# A helical minibinder on a bacterial T9SS sorting domain

The starting design was an 82-residue helical minibinder set against the strands and an adjoining loop of its target, a bacterial T9SS type A sorting domain-containing protein.

Target sequence: MENYNELPRNYALYDNYPNTFNPTTIIHYEIPKISNVTLTIYNMNGQVVERLVNQKQEPGFYSVNWDAGNVSTGVYFYRIEADGFQQVKKMLLIK

Starting design: DERRRRKIEIAKEIIEELEKRGIDVFSMGEENVMNFVNENRDILLKLLRKFYPDRSDRDLEIMLPILFFLYFEEEEEERERQ

Structure prediction before any mutation:
């Protein structure tokens, strides 16, 4: 839940932490205005692994956990789409 | 693995073709990949279609930044091995 005085001024997708992880990592992003947001995990072949966010979100700072316990070791990509904003970042799962 | 190497090879071929067409890829770094893809969407989809003729445009859009991230990762690793 965000308060009025801490609202972000720009869309942003941050590096996940831990970036090399087993099996849980946290993805942070910011929304400066109400947006239809998707946050999707893809494998190296561009196939959907999991959709973490698919909803309308108010302006704010967001943290989303991904538990990758059911997928194999490898490189994964997380993609945010928020109205016209798009960004992709890479992360590494090592079990 | 072989799938990663194939994707890097595809990325290299796309970059070579963009350079032949006079499209500046010089300043494209990891931070600028999505801007570059958005600015050149139509040509990039057309070029990538040659390698994946049966994939939807949406699938290719998802693949484009992935290919470039793999390319930049490989370029960085090669420089570090010198």
């Amino acid at each position: 839940m965000e308060n009025y005085n801490e609202l972000p001024r720009n869309y942003a997708l941050y590096d996940n932490y831990p970036n090399t992880f087993n099996p849980t990592t946290i993805i942070h992003y910011e929304i400066p205005k109400i947006s239809n947001v998707t946050l999707t995990i893809y494998n190296m072949n561009g196939q959907v692994v999991e959709r973490l966010v698919n909803q309308k979100q108010e302006p704010g700072f967001y943290s989303v956990n991904w538990d990758a316990g059911n997928v194999s070791t490898g490189v994964y990509f997380y993609r945010i789409e928020a109205d016209g904003f798009q960004q992709v970042k890479k992360m590494l799962l090592i079990k | 693995d072989e799938r990663r190497r194939r994707k890097i090879e595809i990325a290299k071929e796309i970059i070579e073709e963009l350079e032949k067409r006079g499209i500046d890829v010089f300043s494209m770094g990891e931070e600028n990949v999505m801007n570059f893809v958005n600015e050149n969407r139509d040509i990039l989809l057309k070029l990538l279609r040659k390698f994946y003729p049966d994939r939807s445009d949406r699938d290719l859009e998802i693949m484009l930044p992935i290919l470039f991230f793999l390319y930049f990762e490989e370029e960085e690793e090669e420089r570090e091995r010198q």

All structures and effects on binding described here came from computational prediction, and none from experiment.

Helix 3 of the binder supplied most of the interface. Its Ile62, Pro65, Ile66, Phe69 and Leu70 covered a largely nonpolar surface formed by the target's Tyr42, Met44, Gly46, Phe77 and Val88, while its Met63 lay against target Asn45 and its Arg58 paired with target Glu81. From helix 1, Arg4 and Lys7 reached the target loop bearing Met44 and Asn45. From helix 2, Met34 rested on the target strand running from Gln86 to Val88.

Each mutant was compared with the baseline, the best design up to that point. Mutations always refer to the binder.

## The target-facing side of helix 3

The first mutation, L70S, replaced a leucine that lay against the target's Met44. Predicted binding was greatly reduced, and the model could no longer place the binder with confidence. Serine is short and polar, so it probably left the greasy methionine side chain without its cover.

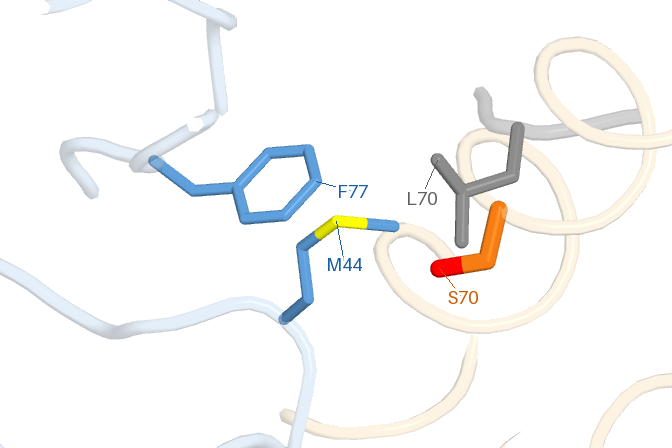
L70S beside target Met44 and Phe77, with the old side chain in gray, the new one in orange and target residues in blue. Only one of the repeated predictions is pictured each time, with dashes for its possible hydrogen bonds; the text counts only contacts that most of the models share.

F69Q altered the neighboring position, where a phenylalanine ring met the target's Phe77 and Val88. This mutant was expected to be a far weaker binder and had no reliable docked arrangement. A flexible, polar amide is presumably a poor substitute for a flat hydrocarbon ring on such a surface.

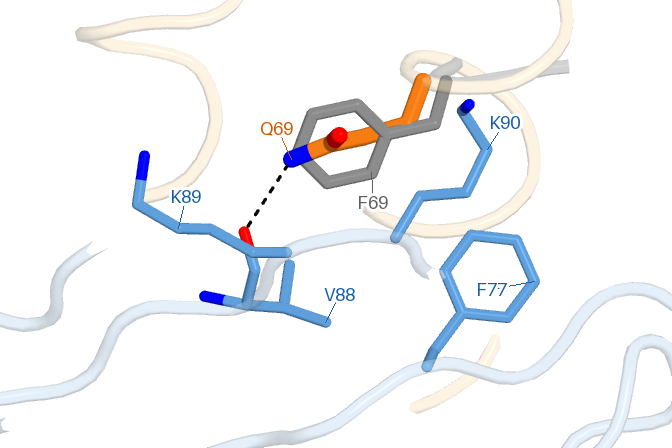
F69Q with target Phe77, Val88, Lys89 and Lys90.

One helical turn along, E73D shortened a glutamate that only grazed the target's Lys90. Predicted affinity rose, and the mutant became the baseline. Asp73 formed a salt bridge with Lys90, which suggests that the shorter side chain held the same negative charge in a better place.

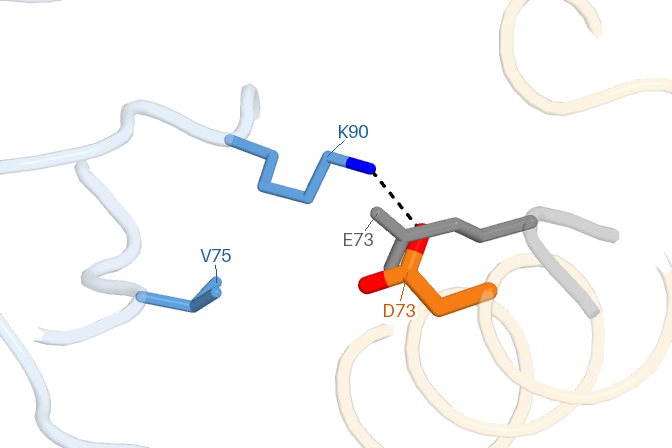
E73D with target Val75 and Lys90.

I62L exchanged the isoleucine resting on the target's Tyr42 and Gly46 for its isomer. It scored far below the baseline in the prediction, and its position on the target became uncertain. Leucine branches one carbon farther from the backbone, and that shape may not have fitted against a glycine, where a side chain comes close to the target's main chain.

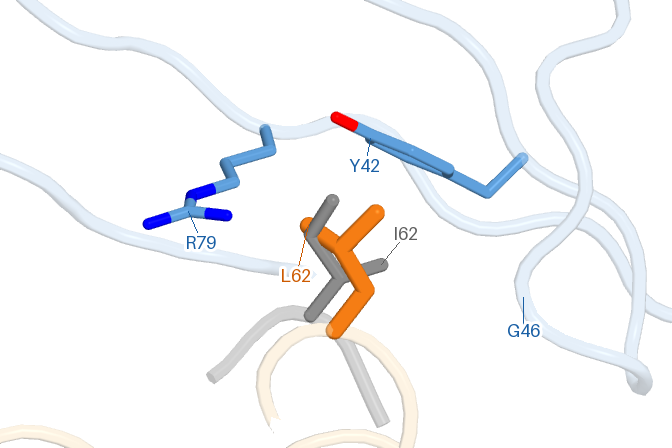
I62L with target Tyr42, Gly46 and Arg79.

## Helix 2 and the length of helix 3

In helix 2, N40H changed an asparagine that had no persistent contact with the target. Predicted binding improved, and His40 was carried forward with Asp73. The histidine made no lasting contact either, so the interface offered no explanation for the gain.

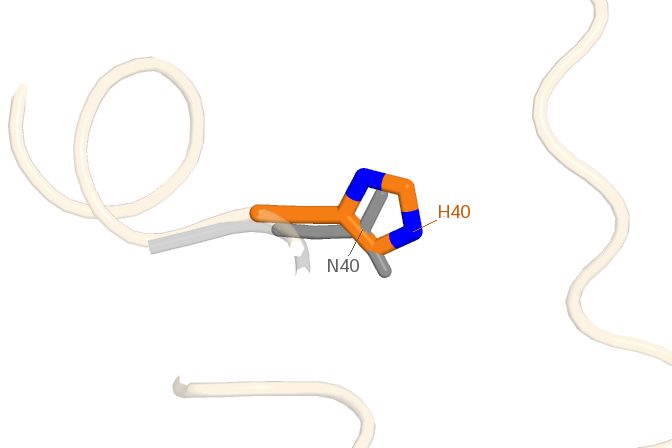
N40H, with no target residue near enough to be drawn.

R58S removed an arginine in a mixed electrostatic setting, salt-bridged to the target's Glu81 but also close to the target's like-charged Arg79. The mutation was predicted to weaken binding. Ser58 lost steady touch with the target, although other binder residues adjusted: Arg55 hydrogen-bonded to the backbone of target Asn45, Glu61 formed a salt bridge with target Arg79, and Ile62 leaned on that same arginine. These gains, and any relief from repulsion, apparently did not repay the lost pairing with Glu81.

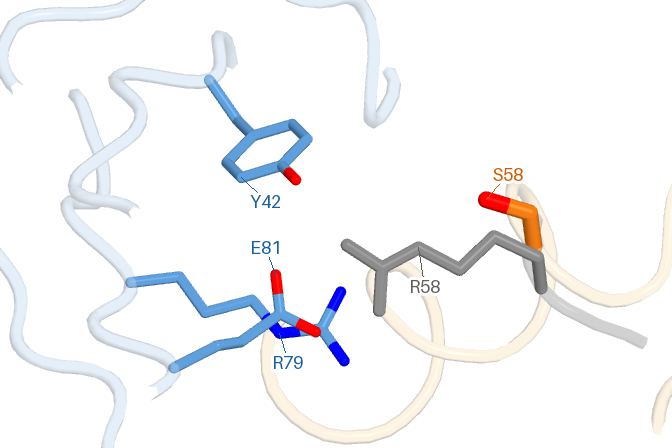
R58S with target Tyr42, Arg79 and Glu81.

F69Y added a hydroxyl to the ring lying on the target's Phe77 and Val88. Predicted affinity fell, though less than it had with glutamine. Tyr69 kept both contacts and gained a hydrogen bond to the backbone of Val88. A hydroxyl must shed water to enter an interface, and the new bond may not have covered that cost.

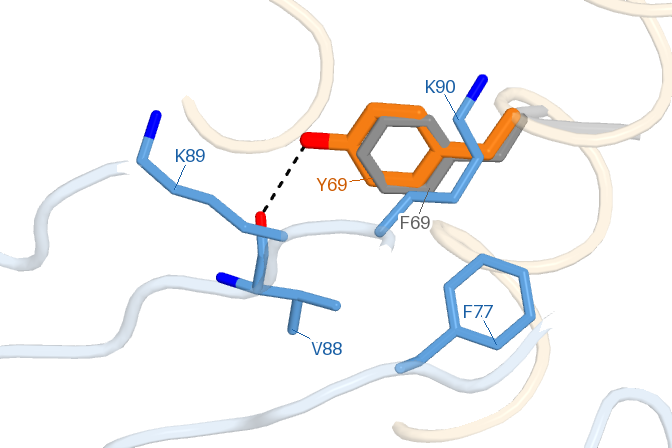
F69Y with target Phe77, Val88, Lys89 and Lys90.

## The loop leading into helix 3

R55A trimmed a loop arginine that merely brushed the target's Asn45. Predicted binding was essentially unchanged, and the baseline was retained. Ala55 had no regular partner on the target, so the arginine's glancing contact had probably contributed little.

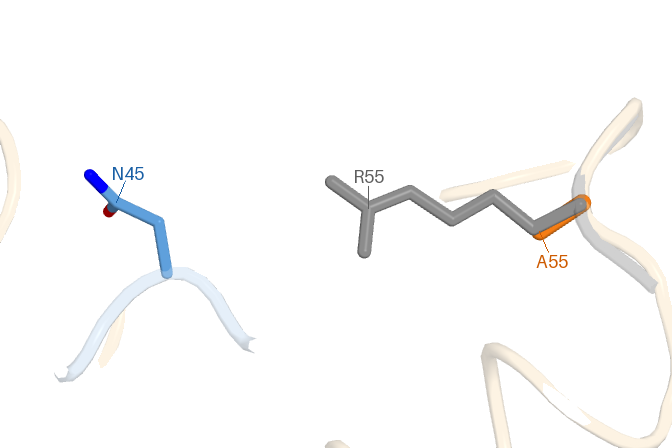
R55A with target Asn45.

In the same loop, Y52F took the hydroxyl from a tyrosine with no stable target contact. The mutant scored about level with the baseline in the prediction and was not adopted. Phe52 also stayed clear of the target, consistent with a hydroxyl that played no part in recognition.

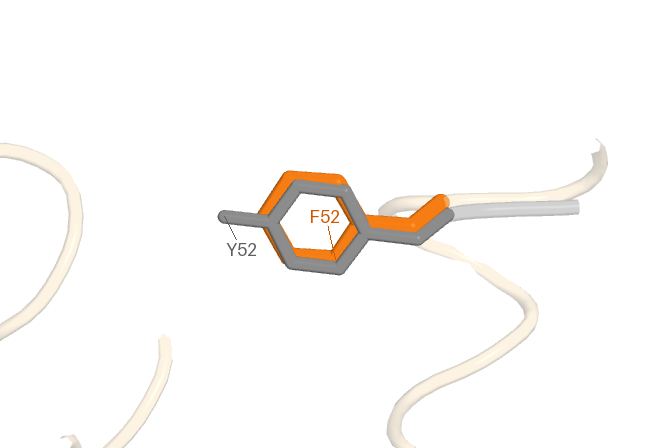
Y52F, with no target residue within drawing range.

## Helix 3 opposite Tyr42 and Lys90

I62L, at the contact with the target's Tyr42 and Gly46, was then tested in the baseline that included His40. It was predicted to weaken binding severely, again with no dependable placement of the binder. The repeat supported the inference that this site read the shape of a side chain as well as its hydrophobicity.

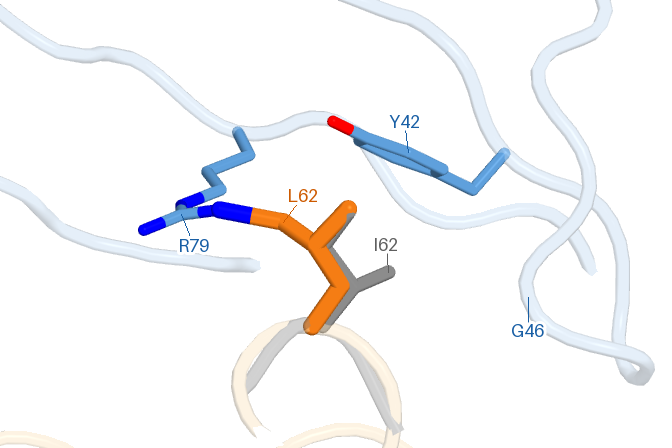
I62L with target Tyr42, Gly46 and Arg79.

D73K reversed the charge of the aspartate paired with the target's Lys90. Predicted affinity fell sharply, and the model settled on no trustworthy complex. Repulsion between the lysines had probably replaced the salt bridge. Taken with E73D, this pointed to a preference for a short acidic residue.

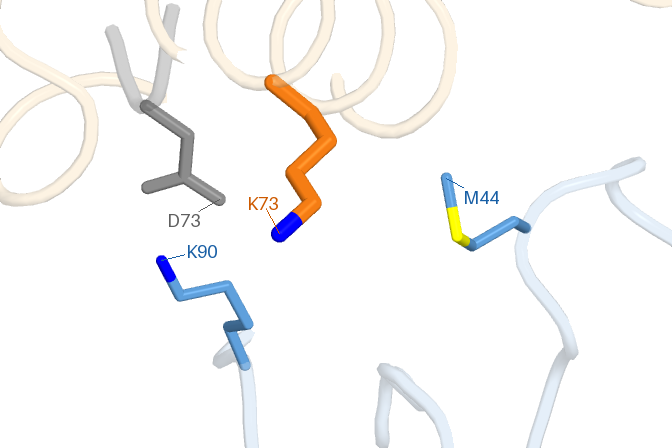
D73K with target Met44 and Lys90.

## Helices 1 and 2

R4V put a short, branched residue in place of the helix 1 arginine lying along the target's Met44. The mutant was expected to be a much weaker binder. Val4 still touched Met44, but the binder's Met63 lost its contact with target Asn45. The long arginine may have helped seat the binder around this loop, although the contacts only partly explained so large a drop.

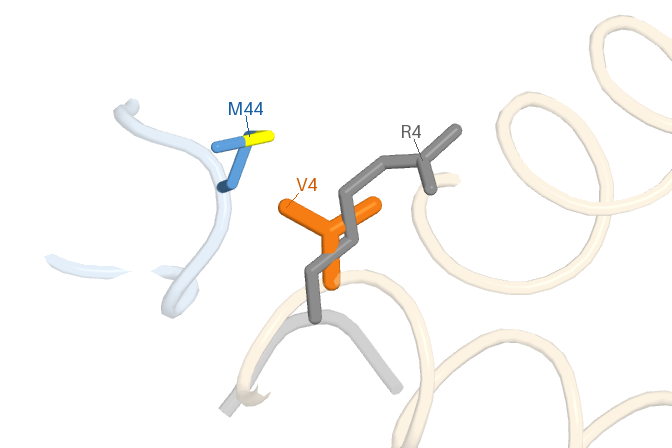
R4V with target Met44.

N35D placed a negative charge on helix 2, at an asparagine that did not steadily engage the target. It was predicted to strengthen binding, and Asp35 joined His40 and Asp73 in the baseline. The aspartate likewise found no consistent partner. A longer-range attraction to the target's basic residues was conceivable, but no contact accounted for the result.

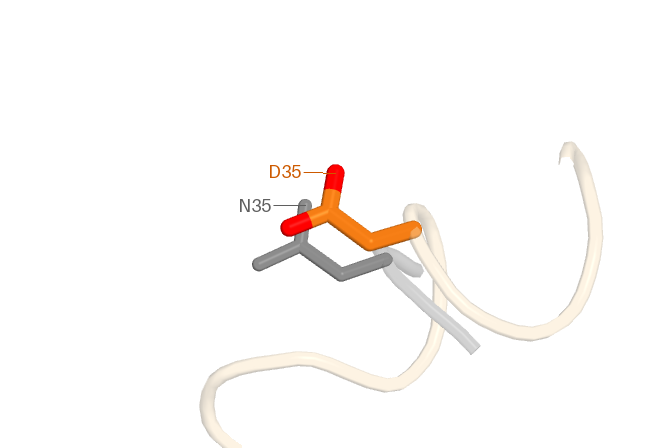
N35D, with no target residue close enough to be shown.

K7E reversed the charge of a lysine that lay across the target's Met44 and Asn45 and hydrogen-bonded to the latter. Predicted binding was drastically reduced, and no convincing bound arrangement emerged. Glutamate has a shorter hydrocarbon stem and cannot donate a hydrogen bond when charged, so it probably failed in both of the lysine's roles.

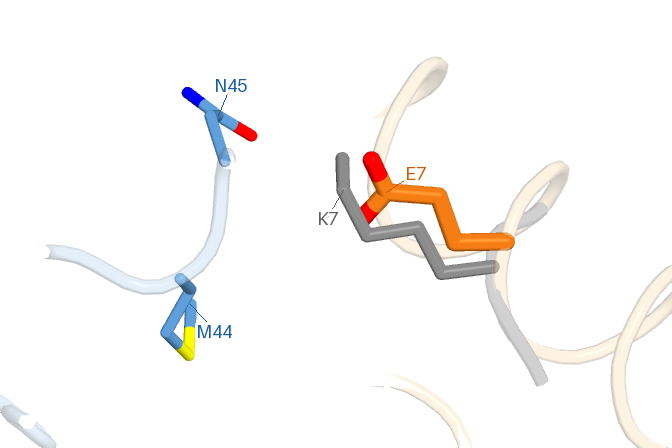
K7E with target Met44 and Asn45.

## Helix 3 opposite Val88, Arg79 and Glu81

F69Y was next made in the baseline carrying Asp35, where Phe69 touched the target's Lys90 as well as Phe77 and Val88. Predicted binding was reduced here too. Tyr69 again met Phe77 and Val88 and hydrogen-bonded to the Val88 backbone, but it lacked the Lys90 contact. The hydroxyl may have shifted the ring from its preferred seat.

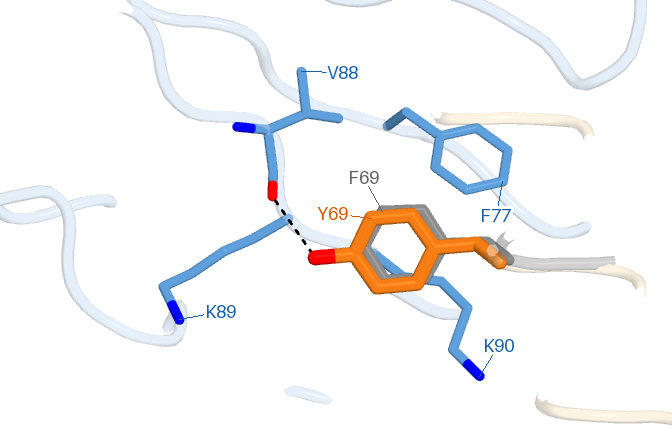
F69Y with target Phe77, Val88, Lys89 and Lys90.

R58S was also revisited in this background, removing the arginine that bridged to the target's Glu81 beside Arg79. The mutant was expected to be a weaker binder. Ser58 held no steady contact, and this time the only gain was between binder Ile62 and target Arg79. The missing salt bridge remained the likeliest cause.

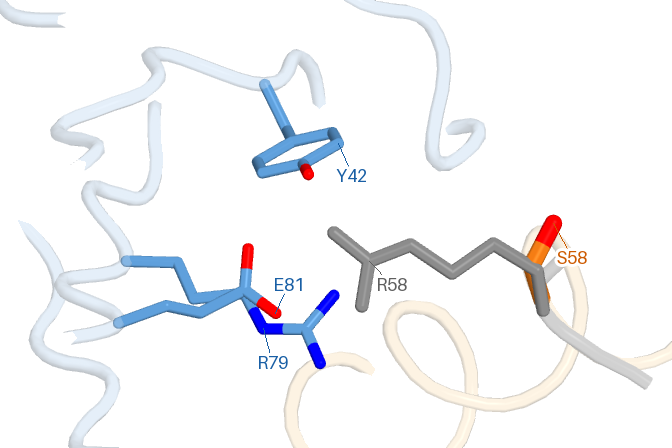
R58S with target Tyr42, Arg79 and Glu81.

R58Y offered the target's Arg79 and Glu81 an aromatic ring in place of the same arginine. Predicted affinity fell. Tyr58 lay against both residues and hydrogen-bonded to Glu81. Binder Arg55 bonded to the backbone of target Asn45 and binder Glu61 paired with Arg79, while binder Ile62 gained contact with Arg79 but left target Gly46. The added contacts suggested a good fit, yet a neutral hydrogen bond seemingly could not replace the charge pair.

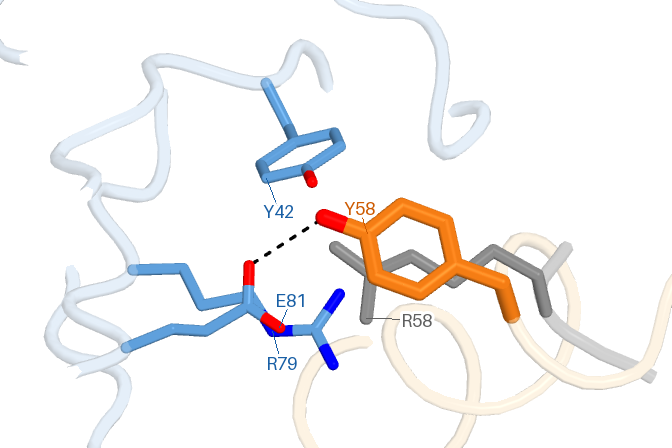
R58Y with target Tyr42, Arg79 and Glu81.

R58M substituted a long, uncharged side chain for the arginine paired with the target's Glu81. It scored far below the baseline in the prediction. Met58 found no lasting hold on the target, though binder Arg55 again bonded to the backbone of target Asn45. Every replacement tried here had lost the positive charge, the probable common cause, but the contacts did not show why methionine fared worse than serine.

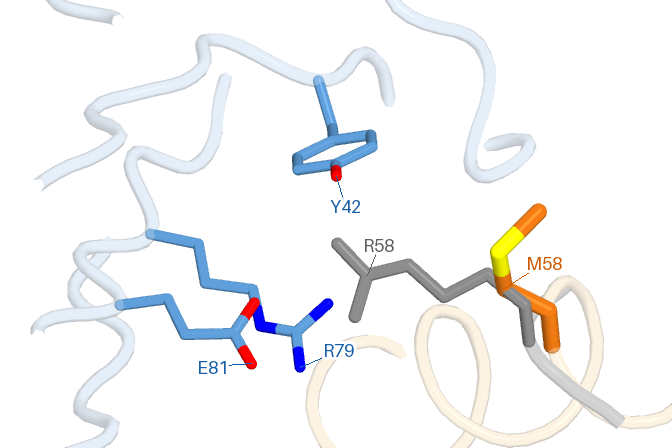
R58M with target Tyr42, Arg79 and Glu81.

## The resulting interface

The best design carried N35D, N40H and E73D.

Final design: DERRRRKIEIAKEIIEELEKRGIDVFSMGEENVMDFVNEHRDILLKLLRKFYPDRSDRDLEIMLPILFFLYFDEEEEERERQ

It was expected to be a far stronger binder than the starting design, and its interface was modelled with confidence. The original contacts remained. The target's Lys90 now formed salt bridges with binder Asp73 and Glu30 and also touched binder Phe69, while a backbone hydrogen bond linked binder Glu61 to target Arg79.

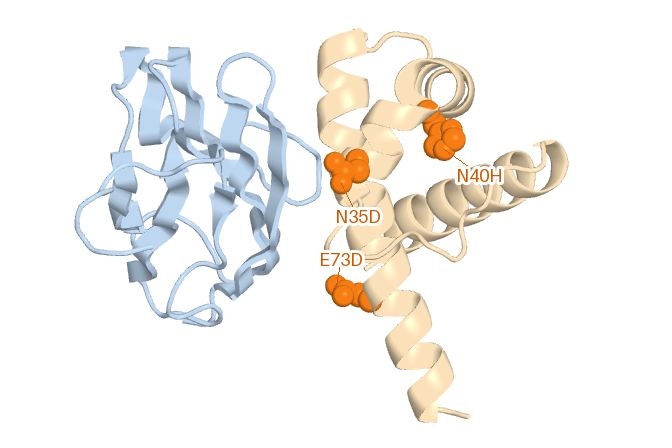
The final complex, with the target in pale blue, the binder in pale orange and the side chains that differ from the start as orange spheres.

## What the target asked of a binder

The predictions favored a closely fitted nonpolar face on helix 3: isoleucine at 62 against the target's Tyr42 and Gly46, phenylalanine at 69 against Phe77 and Val88, and leucine at 70 against Met44. Binder Met34, Met63, Pro65 and Ile66 also belonged to the interface but were never varied.

Around that face, the predictions favored arginine at 58 for the target's Glu81, aspartate at 73 for Lys90, and the long basic side chains of Arg4 and Lys7 along the Met44–Asn45 loop. Binder Asp35 and His40 were preferred for reasons the contacts did not reveal, while positions 52 and 55 tolerated the substitutions tried.

The changes to avoid, by the same predictions, were polar groups at 69 or 70, leucine at 62, a short side chain at 4, charge reversal at 7 or 73, and a neutral residue at 58. At both 58 and 69, a new hydrogen bond did not make up for giving up the original side chain.